Designing a minibinder against a Vibrio N-acetyltransferase domain protein

How does a small protein grip a surface that is both greasy and highly charged? That is the problem posed by our target, an N-acetyltransferase domain-containing protein from Vibrio. Its site mixes arginines, acidic side chains and hydrophobic groups, and any charge a binder covers needs compensation for the water it loses.

Here is the target, which may be one domain of the full protein: MGYTVRNAVRDEANQIAKIHVDSWQVAYRGLMPQSYIDQFTRERRERMWTRVMTEQLANLIVVEKQKEIVGFLSYELPNHSSEDKTAIVTCCYVSPLYFGQGAGSALFDELETRLLSTPVMQISLKALDTNKQGLNFYKKCGFVRSGEEESEVIDDMTLNDVTLVKYIART

And here is the starting minibinder, 82 residues long: MTKPVKLTKEQAREVRKQAREAARDLDGGLLVTVQLNDDGELVVHVEDLESDERVTATFRLKGKPPEVDDEDAPPPRLLLLR

The two are predicted to dock like this:
């Protein structure tokens, strides 16, 4: 595979933002209103990722091939006082040039390895129900639907997210 | 005069709904923080991480009131990214 996964560093927010924008333009075409997709410019995504890193709002990892960042994943660990031992993946995106080439699997393999040293018992994420490519990827990663769903109306279009969960295998 | 709270999963879902309604004109990823005021209402602060715009909404949960947390506890926060 030739992939390396590591923590993002602060000056990489622009590179991460490019992947975020490019992935949305390809993966969500026809699944969300185009005017909505277009509002999320590289500059706006860069501001968001800069704040996420400087304010430590989430854990952020990147996947590289030949020293090029080709994907990223952000996640939150559960609060220590919570009875729910669930890590939440808040974003996972791969450059469209690298779709279907194992970069997403590399990100989840690293996340699961990191979670083995924590009390976390499962991973949870949300995916758009019409995003068949994304849903198939998560199924291959061992995710199953929890049964929870959540809808939002954007520009008269209803977007429905389904919650997916994967239990962490421990030795 | 606000107090930190502990939210159940159901209460957090309602907070998420209220935050999205209050921030219906905001497009970015949202950072939501929640506190309880002296009148027993939840104060929901929503910040757009892309524009830095902010809105605040106040509402009262239906049913069971939220549990008050230790005064040193951070307020609960929800990260709504896309």

Every structure and effect here is computed rather than measured, and comes from comparing predicted interfaces. Each step mutates the best design so far. Mutated residues always belong to the binder, and the partners they touch belong to the target.

We begin with R13N+G28Y+R82F. Arg13, in the binder's helix, forms a salt bridge with Glu148, and Gly28 grazes Phe40 and Arg44. The terminal Arg82 lies against Trp24 and pairs with Glu152. The combination is predicted to weaken binding greatly. Tyr28 gains packing and a hydrogen bond to Arg44, and Phe82 still meets Trp24, but both salt bridges vanish, which may outweigh those gains.

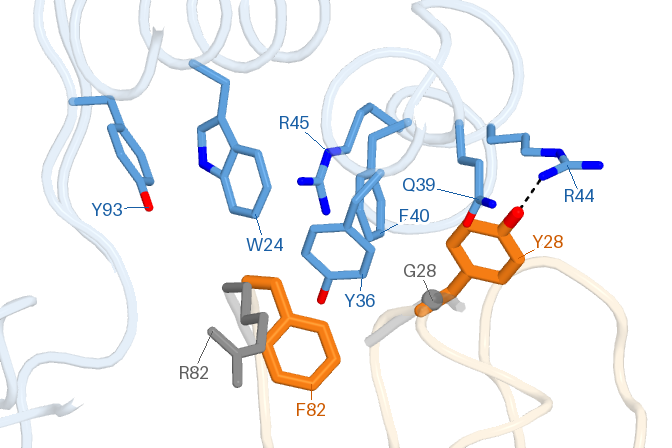
R82F and G28Y near the target's Trp24, Phe40 and Arg44, with old side chains gray, new ones orange and target residues blue. Only one of the repeated predictions is pictured each time, with dashes for its possible hydrogen bonds; the text follows the consensus of the predictions, so the two can differ.

Next comes R16H+G29L+D48Y. Arg16 sits near the like-charged Lys126, Gly29 brushes Met48, and Asp48 just reaches Arg44 and Arg51. This variant is expected to be a much weaker binder. It has no reliable placement on the target, so there are no new contacts to read. Perhaps the bulkier residues distort the binder's loops.

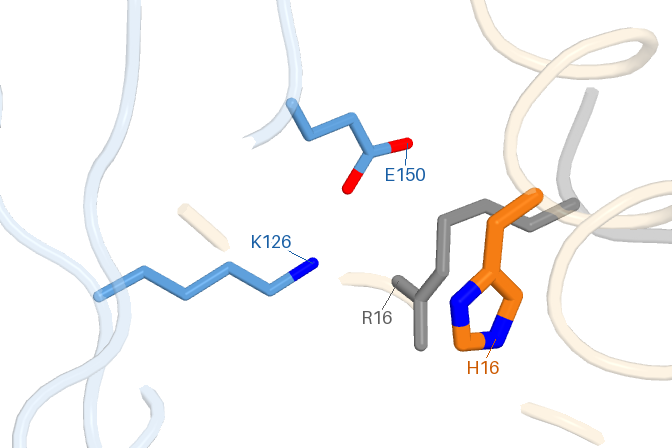
R16H, laid onto the earlier design's pose, beside the target's Lys126 and Glu150.

H45T+E71P changes a strand residue and a loop residue, neither in lasting contact with the target. The pair is predicted to be harmless, though no improvement. The replacements also stay clear of the interface, and we keep the starting design.

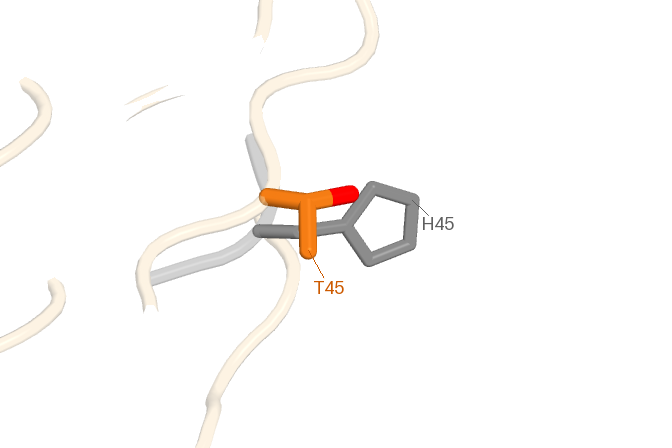
H45T, with no target residue close enough to draw.

Now consider D27T+D48N. Asp27, in a loop, rests on Phe40, while Asp48, in the second strand, skims Arg44 and Arg51. This step is predicted to strengthen binding, and both mutations carry forward. Thr27 nestles against Tyr36, Gln39 and Phe40, hydrogen bonding to Gln39 and, through its backbone, to Arg44. Elsewhere, the binder's Arg16 and Arg82 gain salt bridges to Glu150 and Asp161. Threonine's methyl and hydroxyl plausibly suit this partly aromatic, partly polar patch. Asn48 makes no new contacts, but its contribution cannot be separated out.

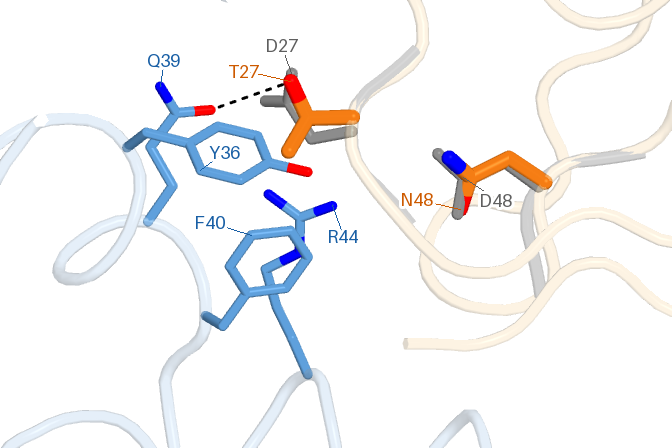
D27T and D48N with the target's Tyr36, Gln39, Phe40 and Arg44.

In D52Q+L79Y, the old Asp52 pairs with Arg51, and Leu79, in the fourth strand, leans on Leu57 and Glu76. The result scores far below the best design so far. Gln52 hardly reaches Arg51, Tyr79 keeps the leucine's partners, and the binder's helix loses salt bridges to Glu148 and Glu150. Lost charge pairing or a shift forced by the larger ring could be responsible.

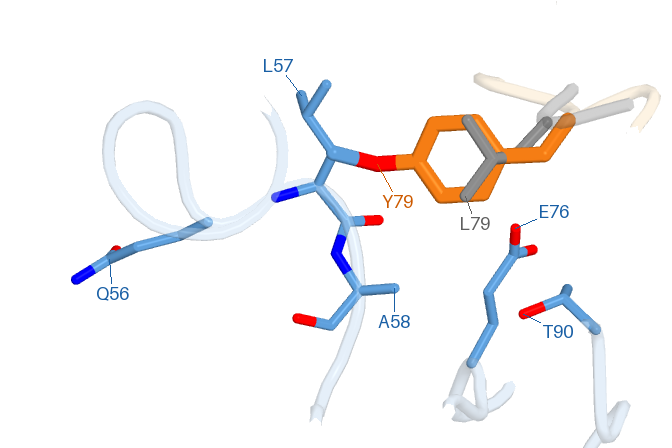
L79Y among the target's Gln56, Leu57, Glu76 and Thr90.

Then we have T2S+T27D+E50S. Thr2 has no regular partner, and Thr27 occupies the patch around Gln39. Glu50, in another loop, bridges to Arg44 and Arg45 while lying against Phe40 and Met48. Together these mutations are predicted to be harmful. Asp27 gains a salt bridge to Arg44 but gives up Tyr36 and Gln39, and Ser50 trades its salt bridges for a hydrogen bond to the Arg44 backbone. A short, neutral serine probably cannot replace a glutamate between arginines, although position 27 may share the blame.

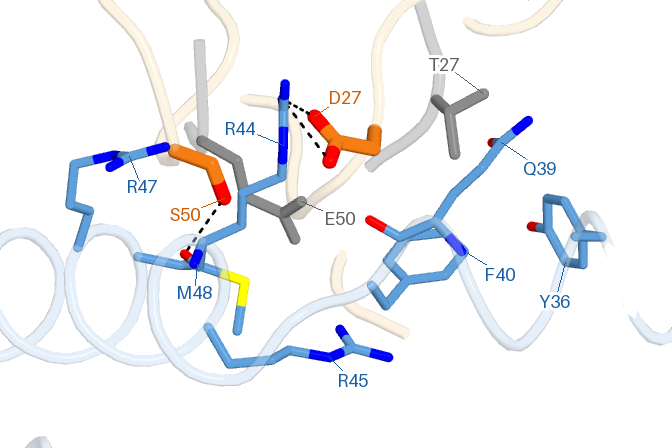
E50S and T27D near the target's Gln39, Phe40, Arg44 and Arg45.

R20G+T27G+L49W alters three regions. Arg20 pairs with Glu152, Thr27 holds Gln39 and its aromatic neighbors, and the loop residue Leu49 fits against Met48, Arg51 and Leu57. Predicted binding weakens sharply, and no dependable complex emerges. The glycines remove contacts and add flexibility, while tryptophan may be too large for the leucine's place.

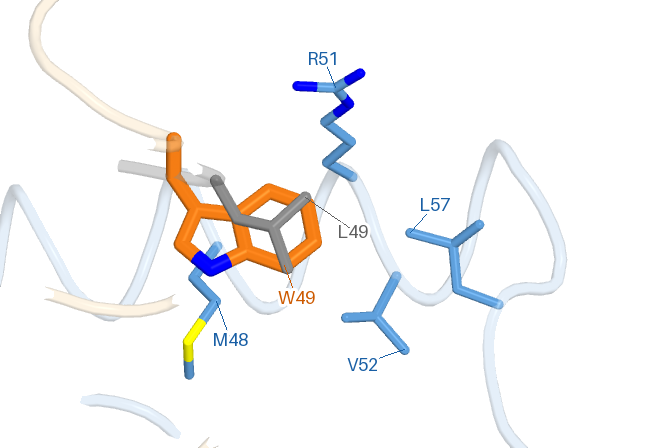
L49W with the target's Met48, Arg51, Val52 and Leu57.

What about R13P+L49R? Here Arg13 lies against Glu150, and Leu49 again has Met48, Arg51 and Leu57 around it. We get a design expected to bind much more weakly, with no trustworthy position on the target. Proline can break a helix, and Arg49 would bring positive charge toward the target's Arg51, so either could be the cause.

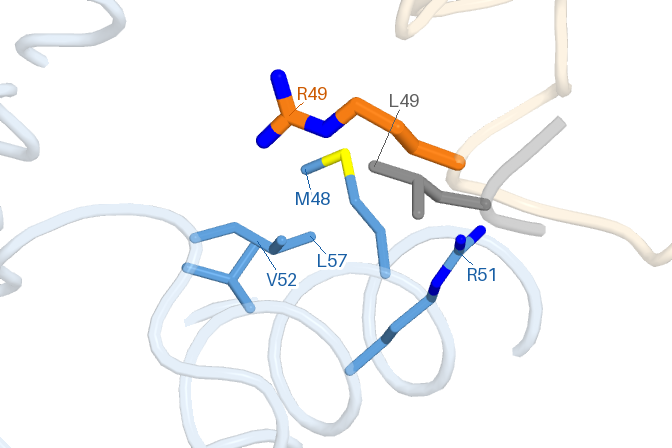
L49R beside the target's Met48, Arg51 and Leu57.

The next step is R16E+L26M+L81I. Arg16 pairs with Glu150 but lies close to Lys126, Leu26 has no stable contact, and Leu81, in the tail, tucks against Trp49, Thr90 and Cys91. This variant scores above the best design so far and replaces it, with all three mutations retained. Glu16 now pairs with Lys126, at the price of sitting near Glu150. Ile81 keeps the leucine's partners and adds Met48, while Met26 stays off the target. A better charge match or a snugger hydrophobic fit may explain the gain, even though some contacts elsewhere, including Thr27 with Tyr36, are lost.

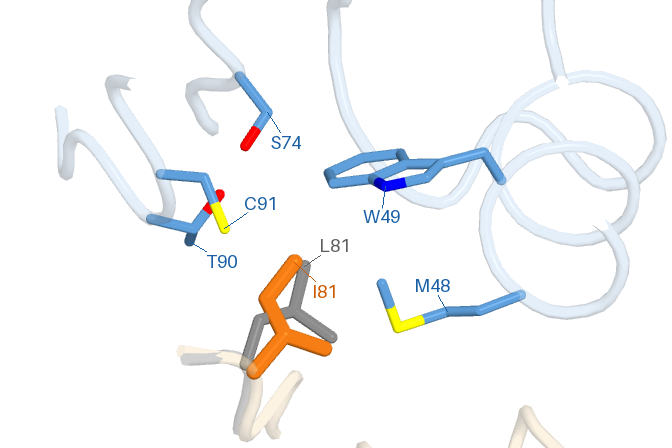
L81I among the target's Met48, Trp49, Thr90 and Cys91.

From there we try T27D+E47D+E50S. Thr27 hydrogen bonds to Gln39, Glu47 in the second strand pairs with Arg51, and Glu50 engages Arg44 and Arg45. The set is predicted to weaken binding. Asp27 pairs with Arg44 but loses the Gln39 hydrogen bond, Asp47 scarcely reaches Arg51, and Ser50 again lacks the salt bridges. Since Asp47 is still acidic, its lost pairing suggests that reach matters as well as charge.

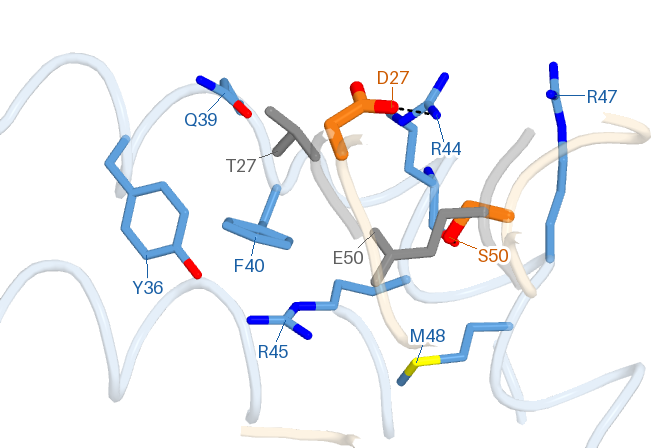
E50S and T27D with the target's Gln39, Arg44, Arg45 and Arg47.

In K17R+Q35L+S51T, Lys17 and Gln35 have no persistent partners, and the backbone of Ser51 hydrogen bonds to Arg47. Predicted binding is essentially unchanged, so the mutations are not kept. Arg17 and Leu35 remain out of contact, and Thr51 loses the hydrogen bond and only brushes Arg44. Contacts regained elsewhere with the target's Tyr36, Leu57 and Arg51 may compensate.

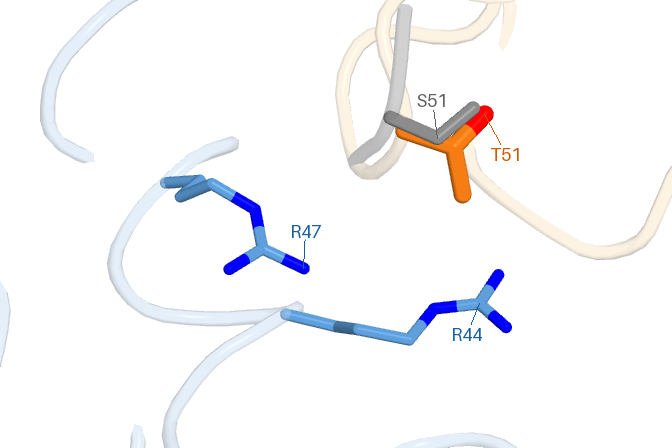
S51T near the target's Arg44 and Arg47.

Now take G28Y+E47Q. Gly28 lightly touches Phe40 and Arg44, and Glu47 has its salt bridge to Arg51. This design is expected to be a weaker binder. Tyr28 settles on Phe40 and hydrogen bonds to Glu152, but the neighboring Thr27 loses its bond to Gln39, and neutral Gln47 all but lets go of Arg51. The ring may disturb the loop, and the missing charge may add to the cost.

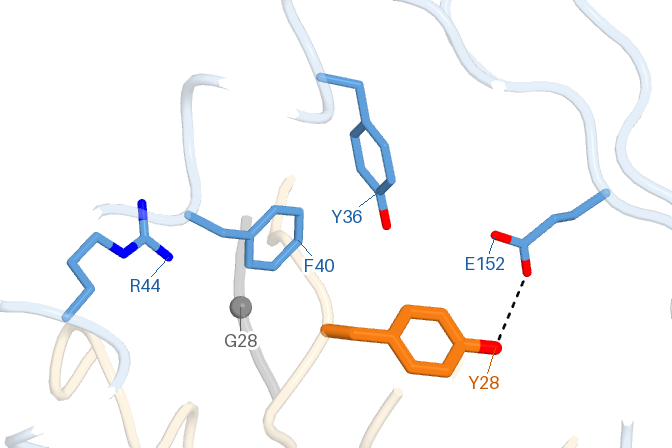
G28Y with the target's Tyr36, Phe40, Arg44 and Glu152.

D72N+R77K involves Asp72, a loop residue with no lasting partner, and Arg77, which skims Gln56 and Leu57 from the fourth strand. The variant scores level with the best design so far and is set aside. Both replacements behave like the originals, suggesting that little depends on these side chains.

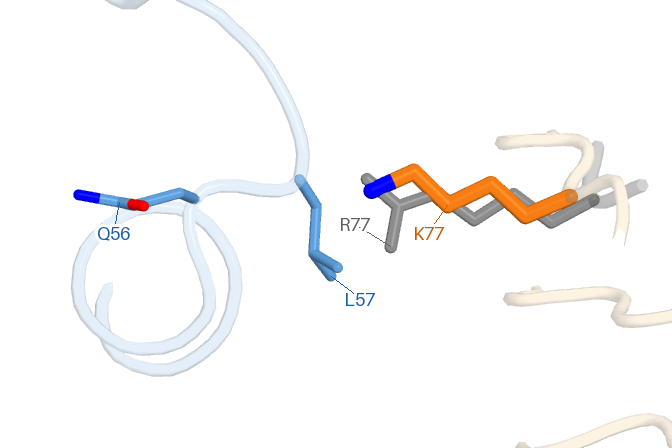
R77K beside the target's Gln56 and Leu57.

K9Y+R77K changes that same lightly engaged Arg77 along with Lys9, a helix residue paired with Glu148. The step is predicted to be harmless, but brings no gain and is not adopted. Lys77 grazes Glu76, while Tyr9 lies against Glu148 and hydrogen bonds to it, apparently a fair exchange for the salt bridge.

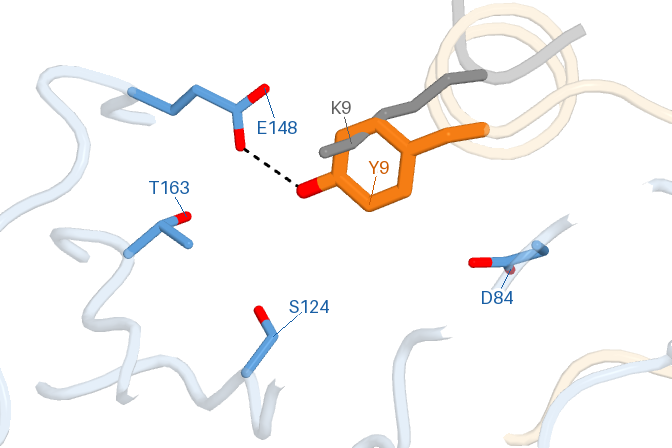
K9Y near the target's Asp84, Ser124, Glu148 and Thr163.

With L31N+R77Y, we change Leu31, which rests on Leu57 from the first strand, and Arg77, at the edge of Gln56 and Leu57. The pair is predicted to be harmful. Yet Asn31 still meets Leu57, and Tyr77 adds packing there, plus hydrogen bonds involving the target's Leu57 and Asn79. The contacts alone do not explain the result. One possibility is that a polar amide is poorly suited to lying against leucine.

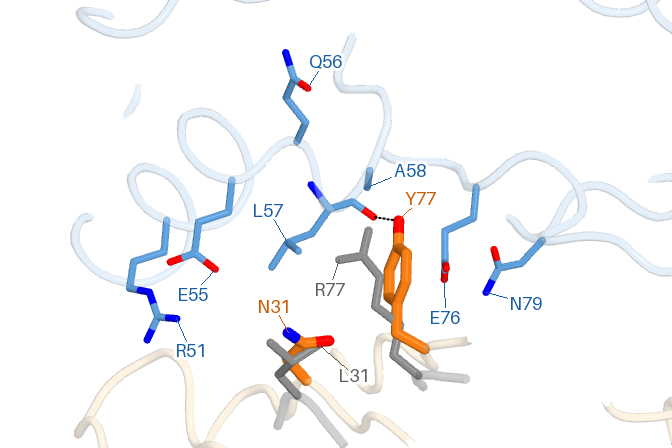
R77Y and L31N around the target's Gln56, Leu57 and Asn79.

In L31K+L49Y, the outgoing Leu31 touches Leu57, and Leu49 touches Met48 and Arg51. These mutations are predicted to weaken binding severely, and the binder can no longer be placed with confidence. A charge at one hydrophobic contact and a bulky ring at the other could each spoil the fit.

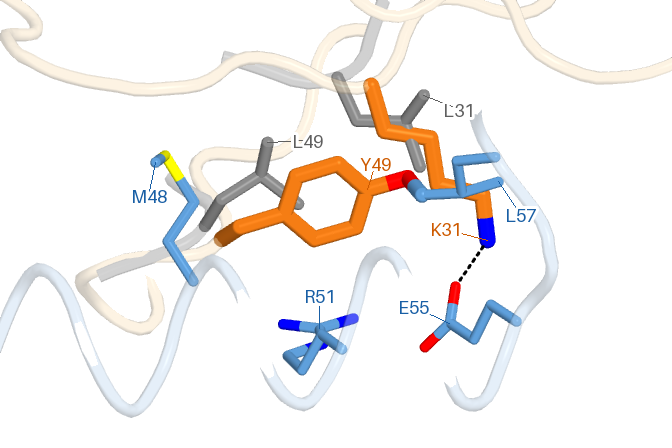
L49Y and L31K with the target's Met48, Arg51, Glu55 and Leu57.

We turn to E47Y+I81S. Glu47 pairs with Arg51, and Ile81 sits among Met48, Trp49, Thr90 and Cys91. The variant scores far below the best design so far. Tyr47 lies against Arg51 and hydrogen bonds to it, but offers no charge. Ser81 leaves the isoleucine's pocket and makes only glancing contacts with Trp24, Tyr36, Phe40 and Arg45. Vacating that pocket is probably costly, though the lost salt bridge may matter too.

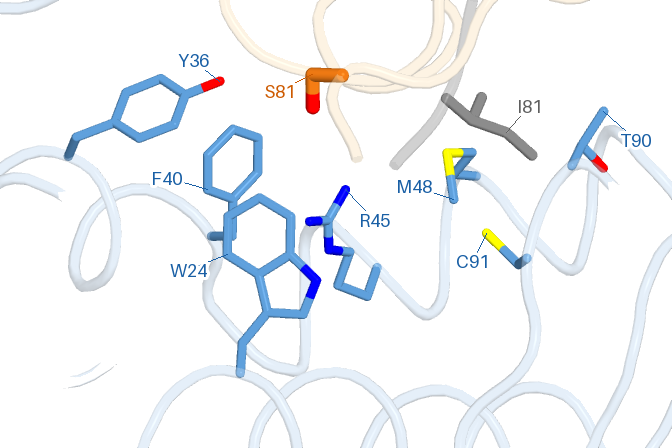
I81S with the target's Trp24, Phe40, Met48, Thr90 and Cys91.

The best design overall therefore carries R16E+L26M+D27T+D48N+L81I. Its interface is modelled with confidence, and it is expected to be a much stronger binder than the starting design.

Its sequence is: MTKPVKLTKEQAREVEKQAREAARDMTGGLLVTVQLNDDGELVVHVENLESDERVTATFRLKGKPPEVDDEDAPPPRLLLIR

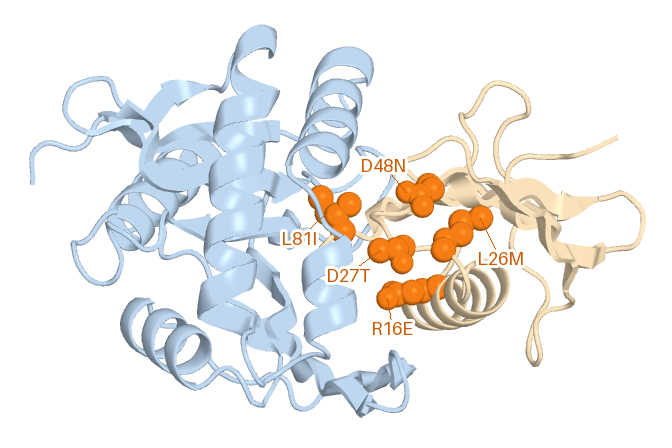
The whole final complex, with the target pale blue, the binder pale orange and side chains that differ from the start as orange spheres.

So what does this target want? Because mutations came in groups, each positional lesson is an inference. The predictions favor medium-sized aliphatic side chains at the binder's hydrophobic contacts: Ile81 in the pocket by Trp49 and Cys91, Leu49 against Met48, and Leu31 and Leu79 against Leu57. They favor acids facing the target's arginines, with Glu47 reaching Arg51, Glu50 reaching Arg44 and Arg45, and Asp52 pairing with Arg47.

They also favor a small, neutral hydrogen bonder, Thr27, beside Gln39 and Phe40, followed by glycine at binder position 28. In the preferred design, the helix offers Glu16 to Lys126 and Arg13 to Glu148, while binder position 9 tolerates lysine or tyrosine. The terminal Arg82 lies on Trp24, pairs with Asp161 and anchors its backbone through hydrogen bonds.

The predictions argue against shortening or neutralizing the acids that face the arginines, putting polar, charged or bulky aromatic residues at the aliphatic contacts, and introducing proline or glycine into the helix. Several variants gain new contacts and still score lower, so weigh what a mutation adds against what it displaces.